A nanobody against a bacterial YCII-related domain-containing protein

We start with a nanobody modelled against one side of a bacterial YCII-related domain-containing protein. Every structure and outcome here is computed, by comparing predicted interfaces, and none is measured.

Here is the target: MYYLLFYDYVEDILERRTPYRAEHLALAQAAHERGELLMVGALAEPVDGAVFIFKTESPEPIEAFVHNDPYVRHGLVTAWRIRPWTVVIGG

And here is the starting binder: QVQLVESGGGLVQAGGSLRLSCAASGFTFRIPIMRWYRQAPGKEREWVAAIITSDGSTYYADSVKGRFTISRDNAKNTVYLQMNSLKPEDTAVYYCNVLADVAKYEARTYWGQGTQVTVSA

Here is the predicted structure of the unmutated complex.
């Protein structure tokens, strides 16, 4: 099943992420290597959020990813949500 | 509706202790992460500590490690900050912050109004 994970970021995310960025990217890279995370990117103009594309059996592994993320733990993510996503083209 | 109410702030001499409390009410879903922040006069708000409610894991800013302890009473939806060996540099407004579920797979951040801590030399 395809899922979208949305993050909303704090206003100063580009400066404030610096101490946590390596661990954050390592977490995402590990999920990608397991075939769970297909693609992730930051929104631009402005950089105020991110979109993750997951393919998993259920939302629970994605929720675990969120709770293990140093961006979430240290309050850089002000809101998150997971939505099931019906892919019409590209899936 | 949803509220975060901090208490326990005050004036204390350097080397002293205070215990801050933050009572969370009106939340219908769980609160996976509870945190403390502080803001000193003329400075940006900074993160102090966090607790993960599911397993009790705690995390601290380097400036407070070994002096401050975050804890939670799961039954009361209350987070505490035990502040020991206080220094004048710890003078700030202390804010409670939570990442709370608002639906099964959705969470948002909420802030309290803050409580003043003043540490005199």
């Amino acid at each position: 099943m395809y899922y979208l994970l949305f993050y909303d970021y704090v206003e100063d995310i580009l400066e404030r992420r610096t101490p946590y960025r390596a661990e954050h990217l390592a977490l995402a890279q590990a999920a990608h290597e397991r075939g769970e995370l297909l693609m992730v990117g930051a929104l631009a103009e402005p950089v105020d959020g991110a979109v993750f594309i997951f393919k998993t059996e259920s939302p629970e592994p994605i929720e675990a990813f969120v709770h293990n993320d140093p961006y979430v733990r240290h309050g850089l993510v002000t809101a998150w949500r997971i939505r099931p996503w019906t892919v019409v083209i590209g899936g | 509706q949803v509220q975060l109410v901090e208490s326990g702030g005050g004036l204390v001499q350097a080397g002293g202790s205070l215990r801050l409390s933050c009572a969370a009410s009106g939340f219908t879903f769980r609160i996976p992460i509870m945190r403390w922040y502080r803001q000193a006069p003329g400075k940006e708000r900074e993160w102090v500590a966090a607790i993960i409610t599911s397993d009790g894991s705690t995390y601290y800013a380097d400036s407070v490690k070994g002096r401050f302890t975050i804890s939670r009473d799961n039954a009361k939806n209350t987070v505490y900050l035990q502040m020991n060996s206080l220094k004048p540099e710890d003078t700030a407004v202390y804010y409670c912050n939570v990442l709370a579920d608002v639906a099964k797979y959705e969470a948002r951040t909420y802030w309290g109004q803050g409580t003043q801590v003043t540490v005199s030399a």

Numbering runs sequentially along each chain, with no antibody scheme. The binder's CDR3 lies along a target strand, where Y105, A107 and T109 make backbone hydrogen bonds with the target's I82, W80 and T78. The binder's L99 also packs on W80, and its E106 on R81.

The rest mostly faces helices. In CDR1, R30 forms a salt bridge with the target's E63, P32 rests on H67, I33 rests on V72, and R35 hydrogen-bonds to the backbone of V72 and R73. CDR2's Y59 meets the target's R73, and framework Y37 and W47 meet its H74. Each mutant is built on the working design, our best so far, and compared with it.

1. After swapping L to A at position 99 and R to Y at position 108, both in CDR3, the binder is predicted to show a large loss in affinity. L99 packs on the target's W80, while R108 only grazes T78 and A79. The mutant has no reliable pose, so lost packing from the smaller alanine is only a guess.

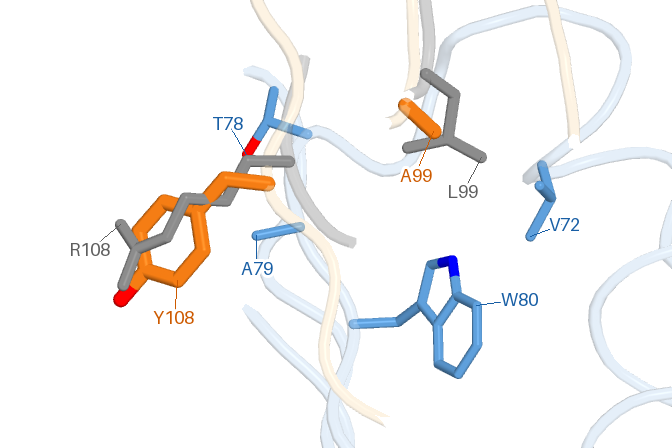
The swaps at 99 and 108 near target V72, T78, A79 and W80, with old side chains gray, new ones orange and target residues blue. Only one of the repeated predictions is pictured each time, with dashes for its possible hydrogen bonds; the text follows the consensus of the predictions, so the two can differ.

2. In CDR2, A to G at position 50 with I to S at position 52 is predicted to enhance affinity. Both old residues brush the target's R73, and neither new one holds a steady contact. The binder's Y37 also loses its hydrogen bond to H74. The contacts don't explain the gain, but this becomes the working design.

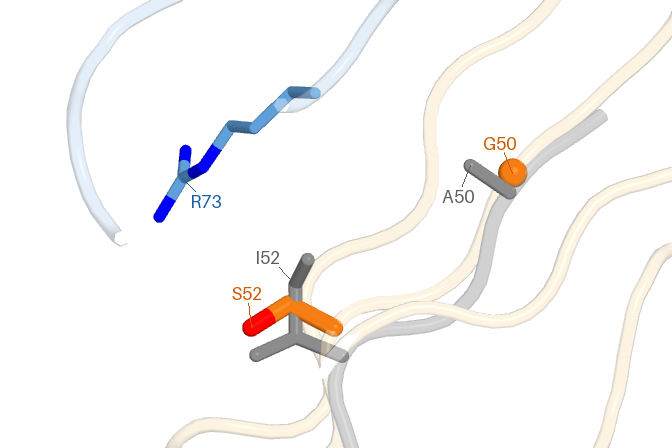
The swaps at 50 and 52 beside target R73.

3. The mutant with P to Y at position 32 and A to S at position 107 is expected to lose much of its affinity. P32 sits against the target's H67, and A107 against W80 within the strand pairing. No dependable pose emerges. Either the bulky ring or the new hydroxyl could be responsible.

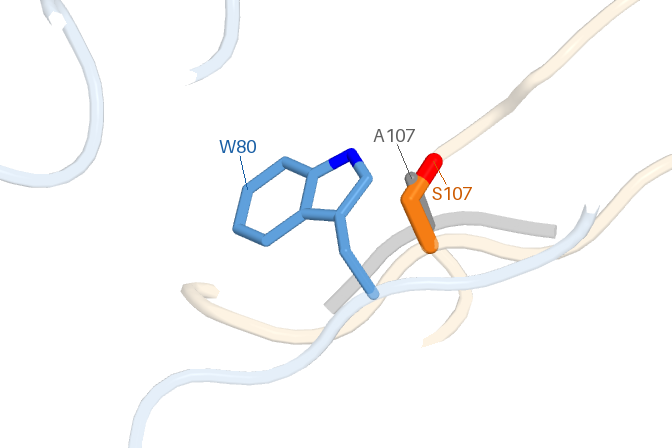
A to S at position 107, beside target W80.

4. Modeling suggests that, with R to K at position 30 and P to L at position 32, the binder loses affinity sharply. These CDR1 residues provide a salt bridge to the target's E63 and packing on H67. Lysine keeps the charge with less reach, and leucine frees the backbone, but without a settled pose we can't assign blame.

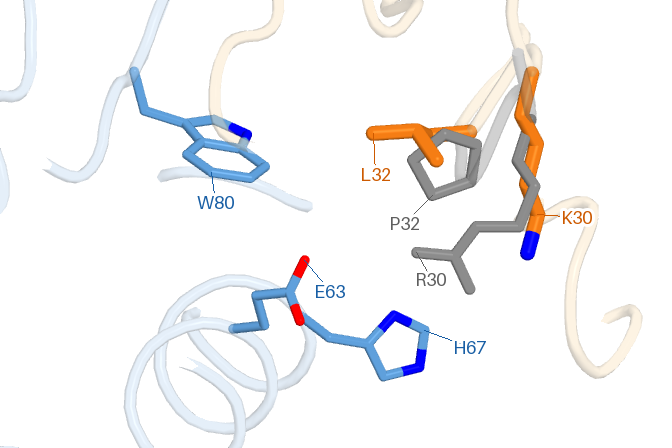
The swaps at 30 and 32, with target E63, H67 and W80.

5. With S to L at position 52 and T to N at position 109, binding is predicted to be strongly disfavoured. L52 only skims the target's R73. N109 keeps the backbone pairing and packing with T78, but lacks threonine's additional hydrogen bond to that residue's backbone. That bond may matter, though the swaps aren't separated.

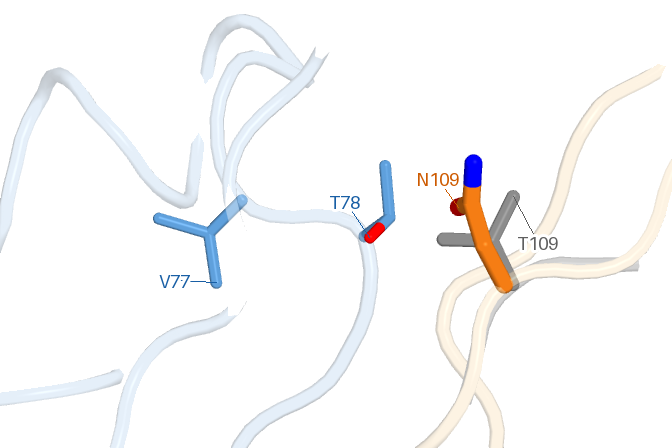
T to N at position 109, with target V77 and T78.

6. It seems that S to H at position 52, with E to D at position 106, is unfavorable to predicted binding. Yet H52 gains hydrogen bonds to the target's H67 and packs on H67 and R73, while the shorter D106 still rests on R81. The contacts give no clear reason, and adding them evidently doesn't guarantee improvement.

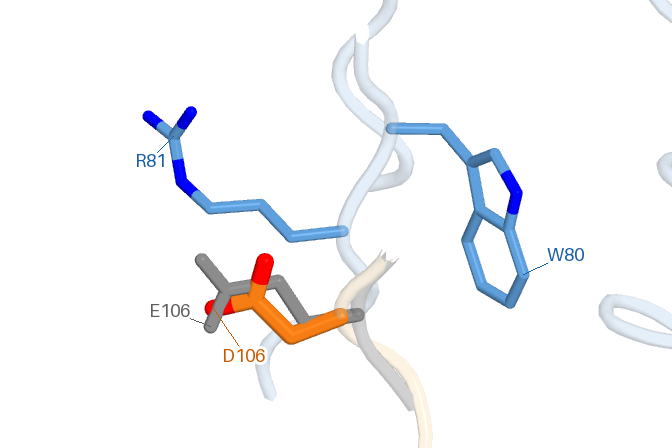
E to D at position 106, with target W80 and R81.

7. After Y to D at both positions 59 and 105, the computed affinity falls steeply. D59 gives up tyrosine's hydrogen bond and packing with the target's R73, and hardly reaches H74. D105 still holds I82, but loses contact with the target's P59 and E60 and puts negative charge near E63. The binder's R30 loses its salt bridge too. Lost ring surface and charge repulsion probably outweigh a few contacts gained elsewhere.

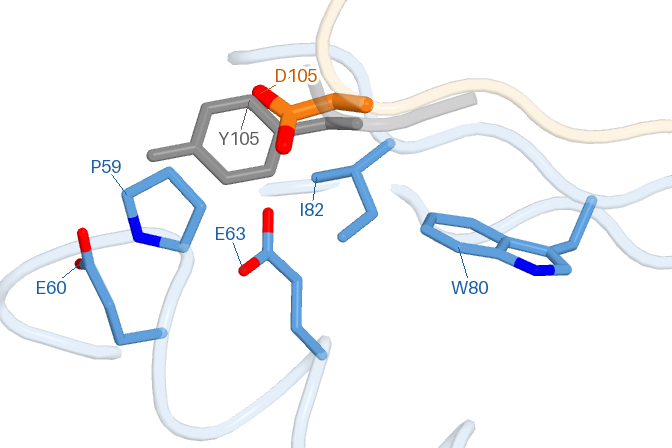
Y to D at position 105, with target P59, E60, E63, W80 and I82.

8. Combining R to M at position 30, L to F at position 99 and A to S at position 107 is predicted to reduce affinity greatly. Methionine cannot form the salt bridge to the target's E63, and the other swaps enlarge two residues touching W80. Crowding is plausible, but the model cannot place this mutant with confidence.

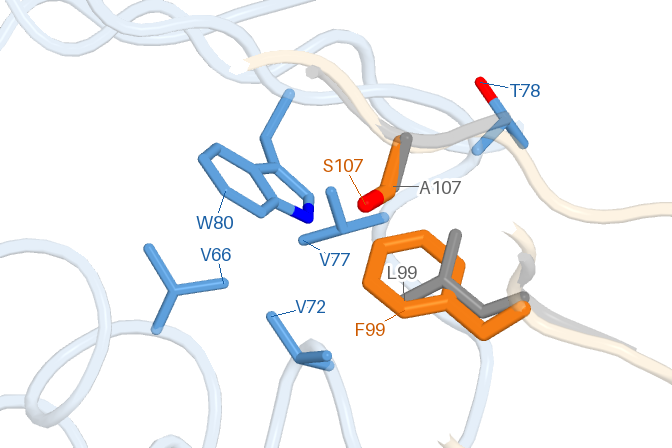
The swaps at 99 and 107, with target V66, V72, V77, T78 and W80.

9. The mutant with G to A at position 50, Y to I at position 59 and D to K at position 101 is expected to gain affinity. The restored A50 just brushes the target's R73. I59 trades a hydrogen bond to R73 for packing across both R73 and H74. In CDR3, D101 sits near the target's like-charged E63, whereas K101 forms a salt bridge with it. Turning repulsion into attraction likely helps, though we can't divide the credit. All three swaps enter the working design.

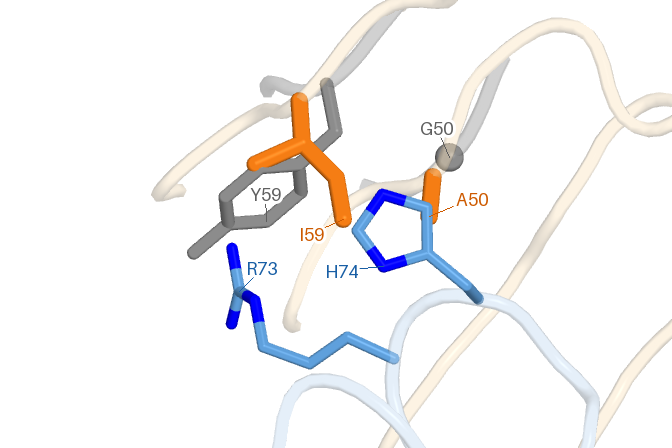
The swaps at 50 and 59, with target R73 and H74.

10. Modeling suggests that, upon R to D at position 35 and Y to V at position 105, the binder loses a great deal of affinity. Aspartate cannot donate arginine's hydrogen bonds to the backbone of target V72 and R73, and valine offers less surface to the target's P59 and I82. With no trustworthy pose, both explanations remain inferences.

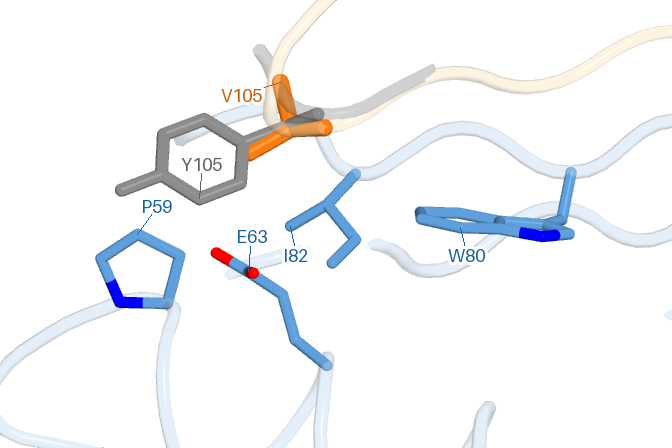
Y to V at position 105, with target P59, E63, W80 and I82.

11. With K to L at position 101 and Y to H at position 105, predicted binding is essentially unaffected. L101 loses the salt bridge to the target's E63 but packs on W80. H105 stops packing on I82, keeps that backbone bond and its contact with the target's P59, and hydrogen-bonds to E63. The changes may offset each other, and the working design stays.

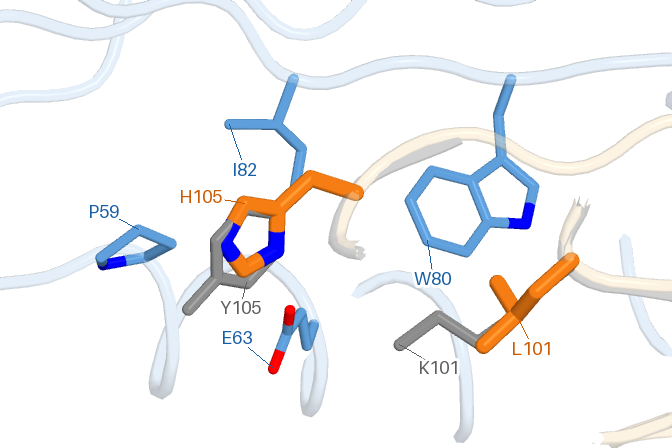
The swaps at 101 and 105, with target P59, E63, W80 and I82.

12. It seems that R to K at position 35, with Y to R at position 105, is very unfavorable to predicted binding. Lysine has fewer donor groups for the backbone of target V72 and R73, and a flexible cation replaces the ring on the target's P59 and I82. The pose is too uncertain to tell which matters.

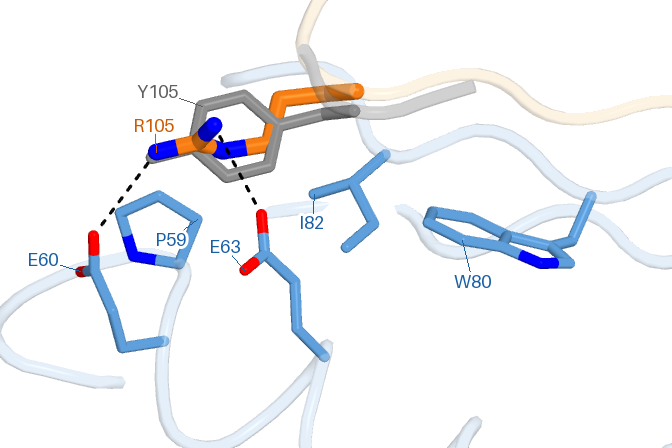
Y to R at position 105, with target P59, E60, E63, W80 and I82.

13. After T to A at position 58 and Y to I at position 105, the binder shows a large predicted loss in affinity. Position 58, in CDR2, gives up only a faint contact with the target's R73. I105 still packs on the target's P59 and I82 and keeps the backbone bond. The contacts leave this drop unexplained.

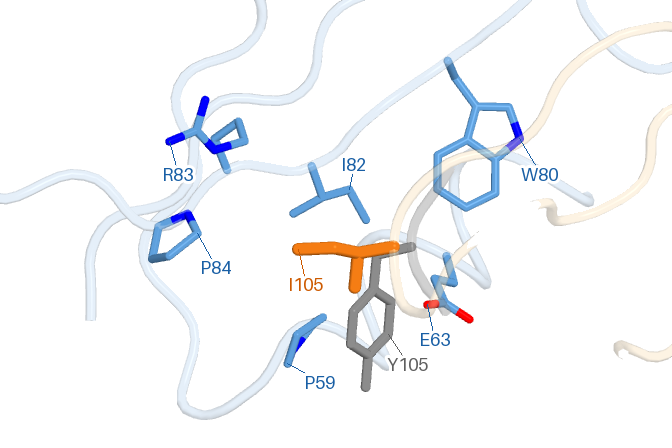
Y to I at position 105, with target P59, E63, W80, I82, R83 and P84.

14. Pairing T to E at position 58 with A to T at position 107 is predicted to reduce affinity severely. T58 only grazes the target's R73, while A107 lies against W80. No convincing pose results, just as in both mutants with serine at 107. Perhaps there is little room there for a larger, polar group.

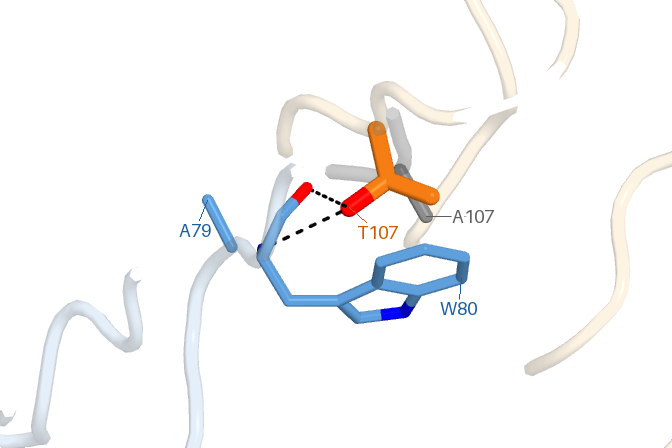
A to T at position 107, with target A79 and W80.

15. The mutant with I to Y at position 59 and K to E at position 104 is expected to lose affinity heavily. The returning tyrosine packs on the target's R73 but misses H74, and the binder's I33 slips off R73. Position 104, in CDR3, hardly meets the target's E63 with either charge. Thinner packing around R73 and H74 is a possible cause.

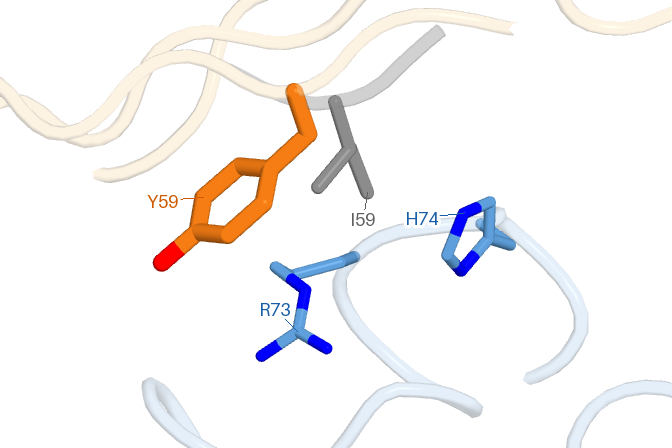
I to Y at position 59, with target R73 and H74.

16. Modeling suggests that, with I to L at position 33 and R to Y at position 35, the binder retains its affinity. L33 keeps the target's V72 but leaves R73. Y35 still hydrogen-bonds to the V72 backbone and packs on G75, and now packs on R73 instead of bonding to it. The binder's Y37 gains a bond to the G75 backbone. Tyrosine apparently covers much of arginine's role, but we keep the working design.

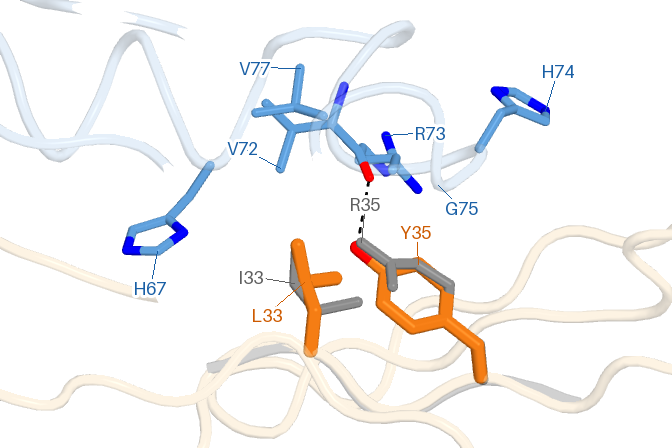
The swaps at 33 and 35, with target H67, V72, R73, H74, G75 and V77.

17. With R to K at position 35 and Y to F at position 105, the modelled interaction is strongly disfavoured. F105 keeps its backbone bond and packs broadly, on the target's P59, E60, E63 and I82. K35 still touches G75 but loses both backbone hydrogen bonds, to V72 and R73. That points toward position 35, although tyrosine's missing hydroxyl could contribute.

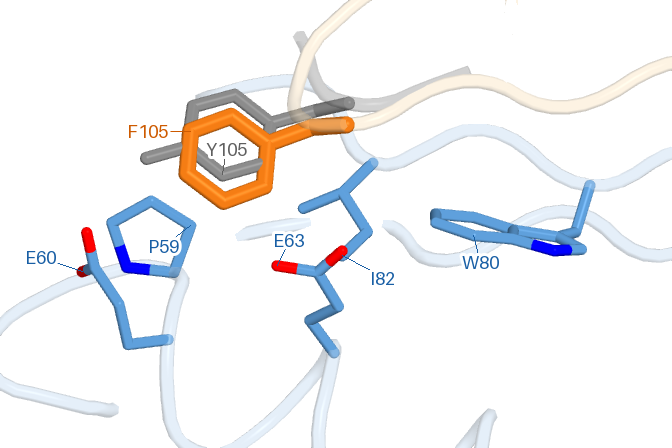
Y to F at position 105, with target P59, E60, E63, W80 and I82.

18. It seems that P to Y at position 32, I to Y at position 59 and K to Y at position 101 are together highly unfavorable to predicted binding. Y101 exchanges the salt bridge for hydrogen bonds to the target's E63 and H67 and packing on W80. But Y32 loses H67, Y59 loses R73 and H74, and the binder's I33 leaves V72. The grip on the helices appears to loosen.

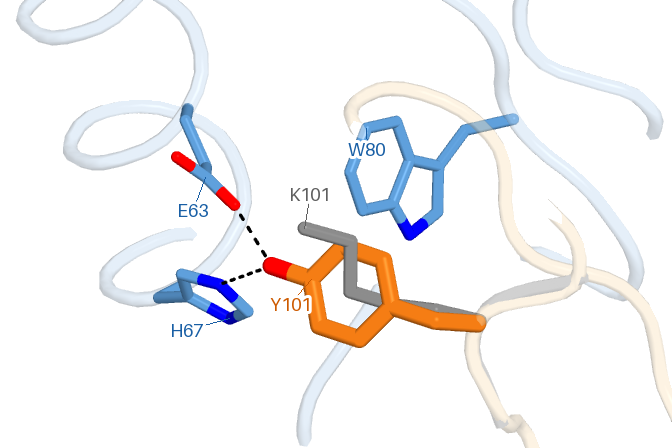
K to Y at position 101, with target E63, H67 and W80.

19. After P to L at position 32 and K to E at position 104, the binder shows a predicted gain in affinity. L32 packs on the target's W80 where proline touched H67, and E104 remains marginal to E63. The binder's Y105 picks up E63, while its L99 leaves W80 and its I33 leaves R73. Leucine may cover the tryptophan well, but each swap appeared earlier in a much poorer mutant, so context matters. We carry both forward.

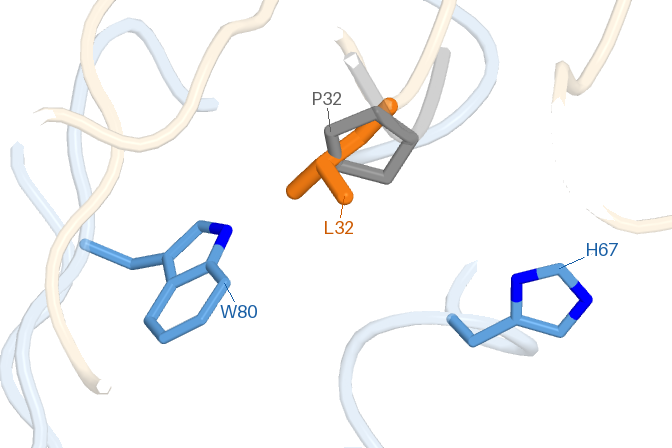
P to L at position 32, with target H67 and W80.

That last mutant is our best overall, with a confidently modelled interface and far better predicted binding than the start. It carries L32, S52, I59, K101 and E104, with position 50 back at alanine.

Its sequence is: QVQLVESGGGLVQAGGSLRLSCAASGFTFRILIMRWYRQAPGKEREWVAAISTSDGSTIYADSVKGRFTISRDNAKNTVYLQMNSLKPEDTAVYYCNVLAKVAEYEARTYWGQGTQVTVSA

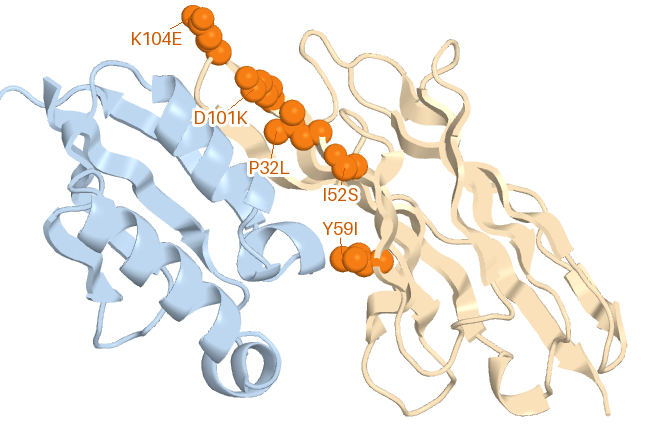
The final complex, with the target pale blue, the binder pale orange and side chains that differ from the start as orange spheres.

So what does this target want? Swaps always came in groups, so these preferences are inferences. The predictions favor a CDR3 paired with the target's T78 to I82 strand, with tyrosine at binder position 105, a small alanine at 107 and threonine at 109. Histidine is the only replacement at 105 seen in a mutant that holds level.

They also favor hydrophobic cover for the target's W80, here from L32, and a partner for its acidic E63, here K101. On the helical side, they favor aliphatic residues at binder positions 33 and 59, packing on the target's V72, R73 and H74. Position 35 does best with a long donor that reaches the target backbone, arginine or possibly tyrosine, and position 52 with a small serine.

They argue against aspartate close to the target's E63, lysine or aspartate at binder position 35, serine or threonine at 107, and trading the ring at 105 for an aliphatic or charged side chain.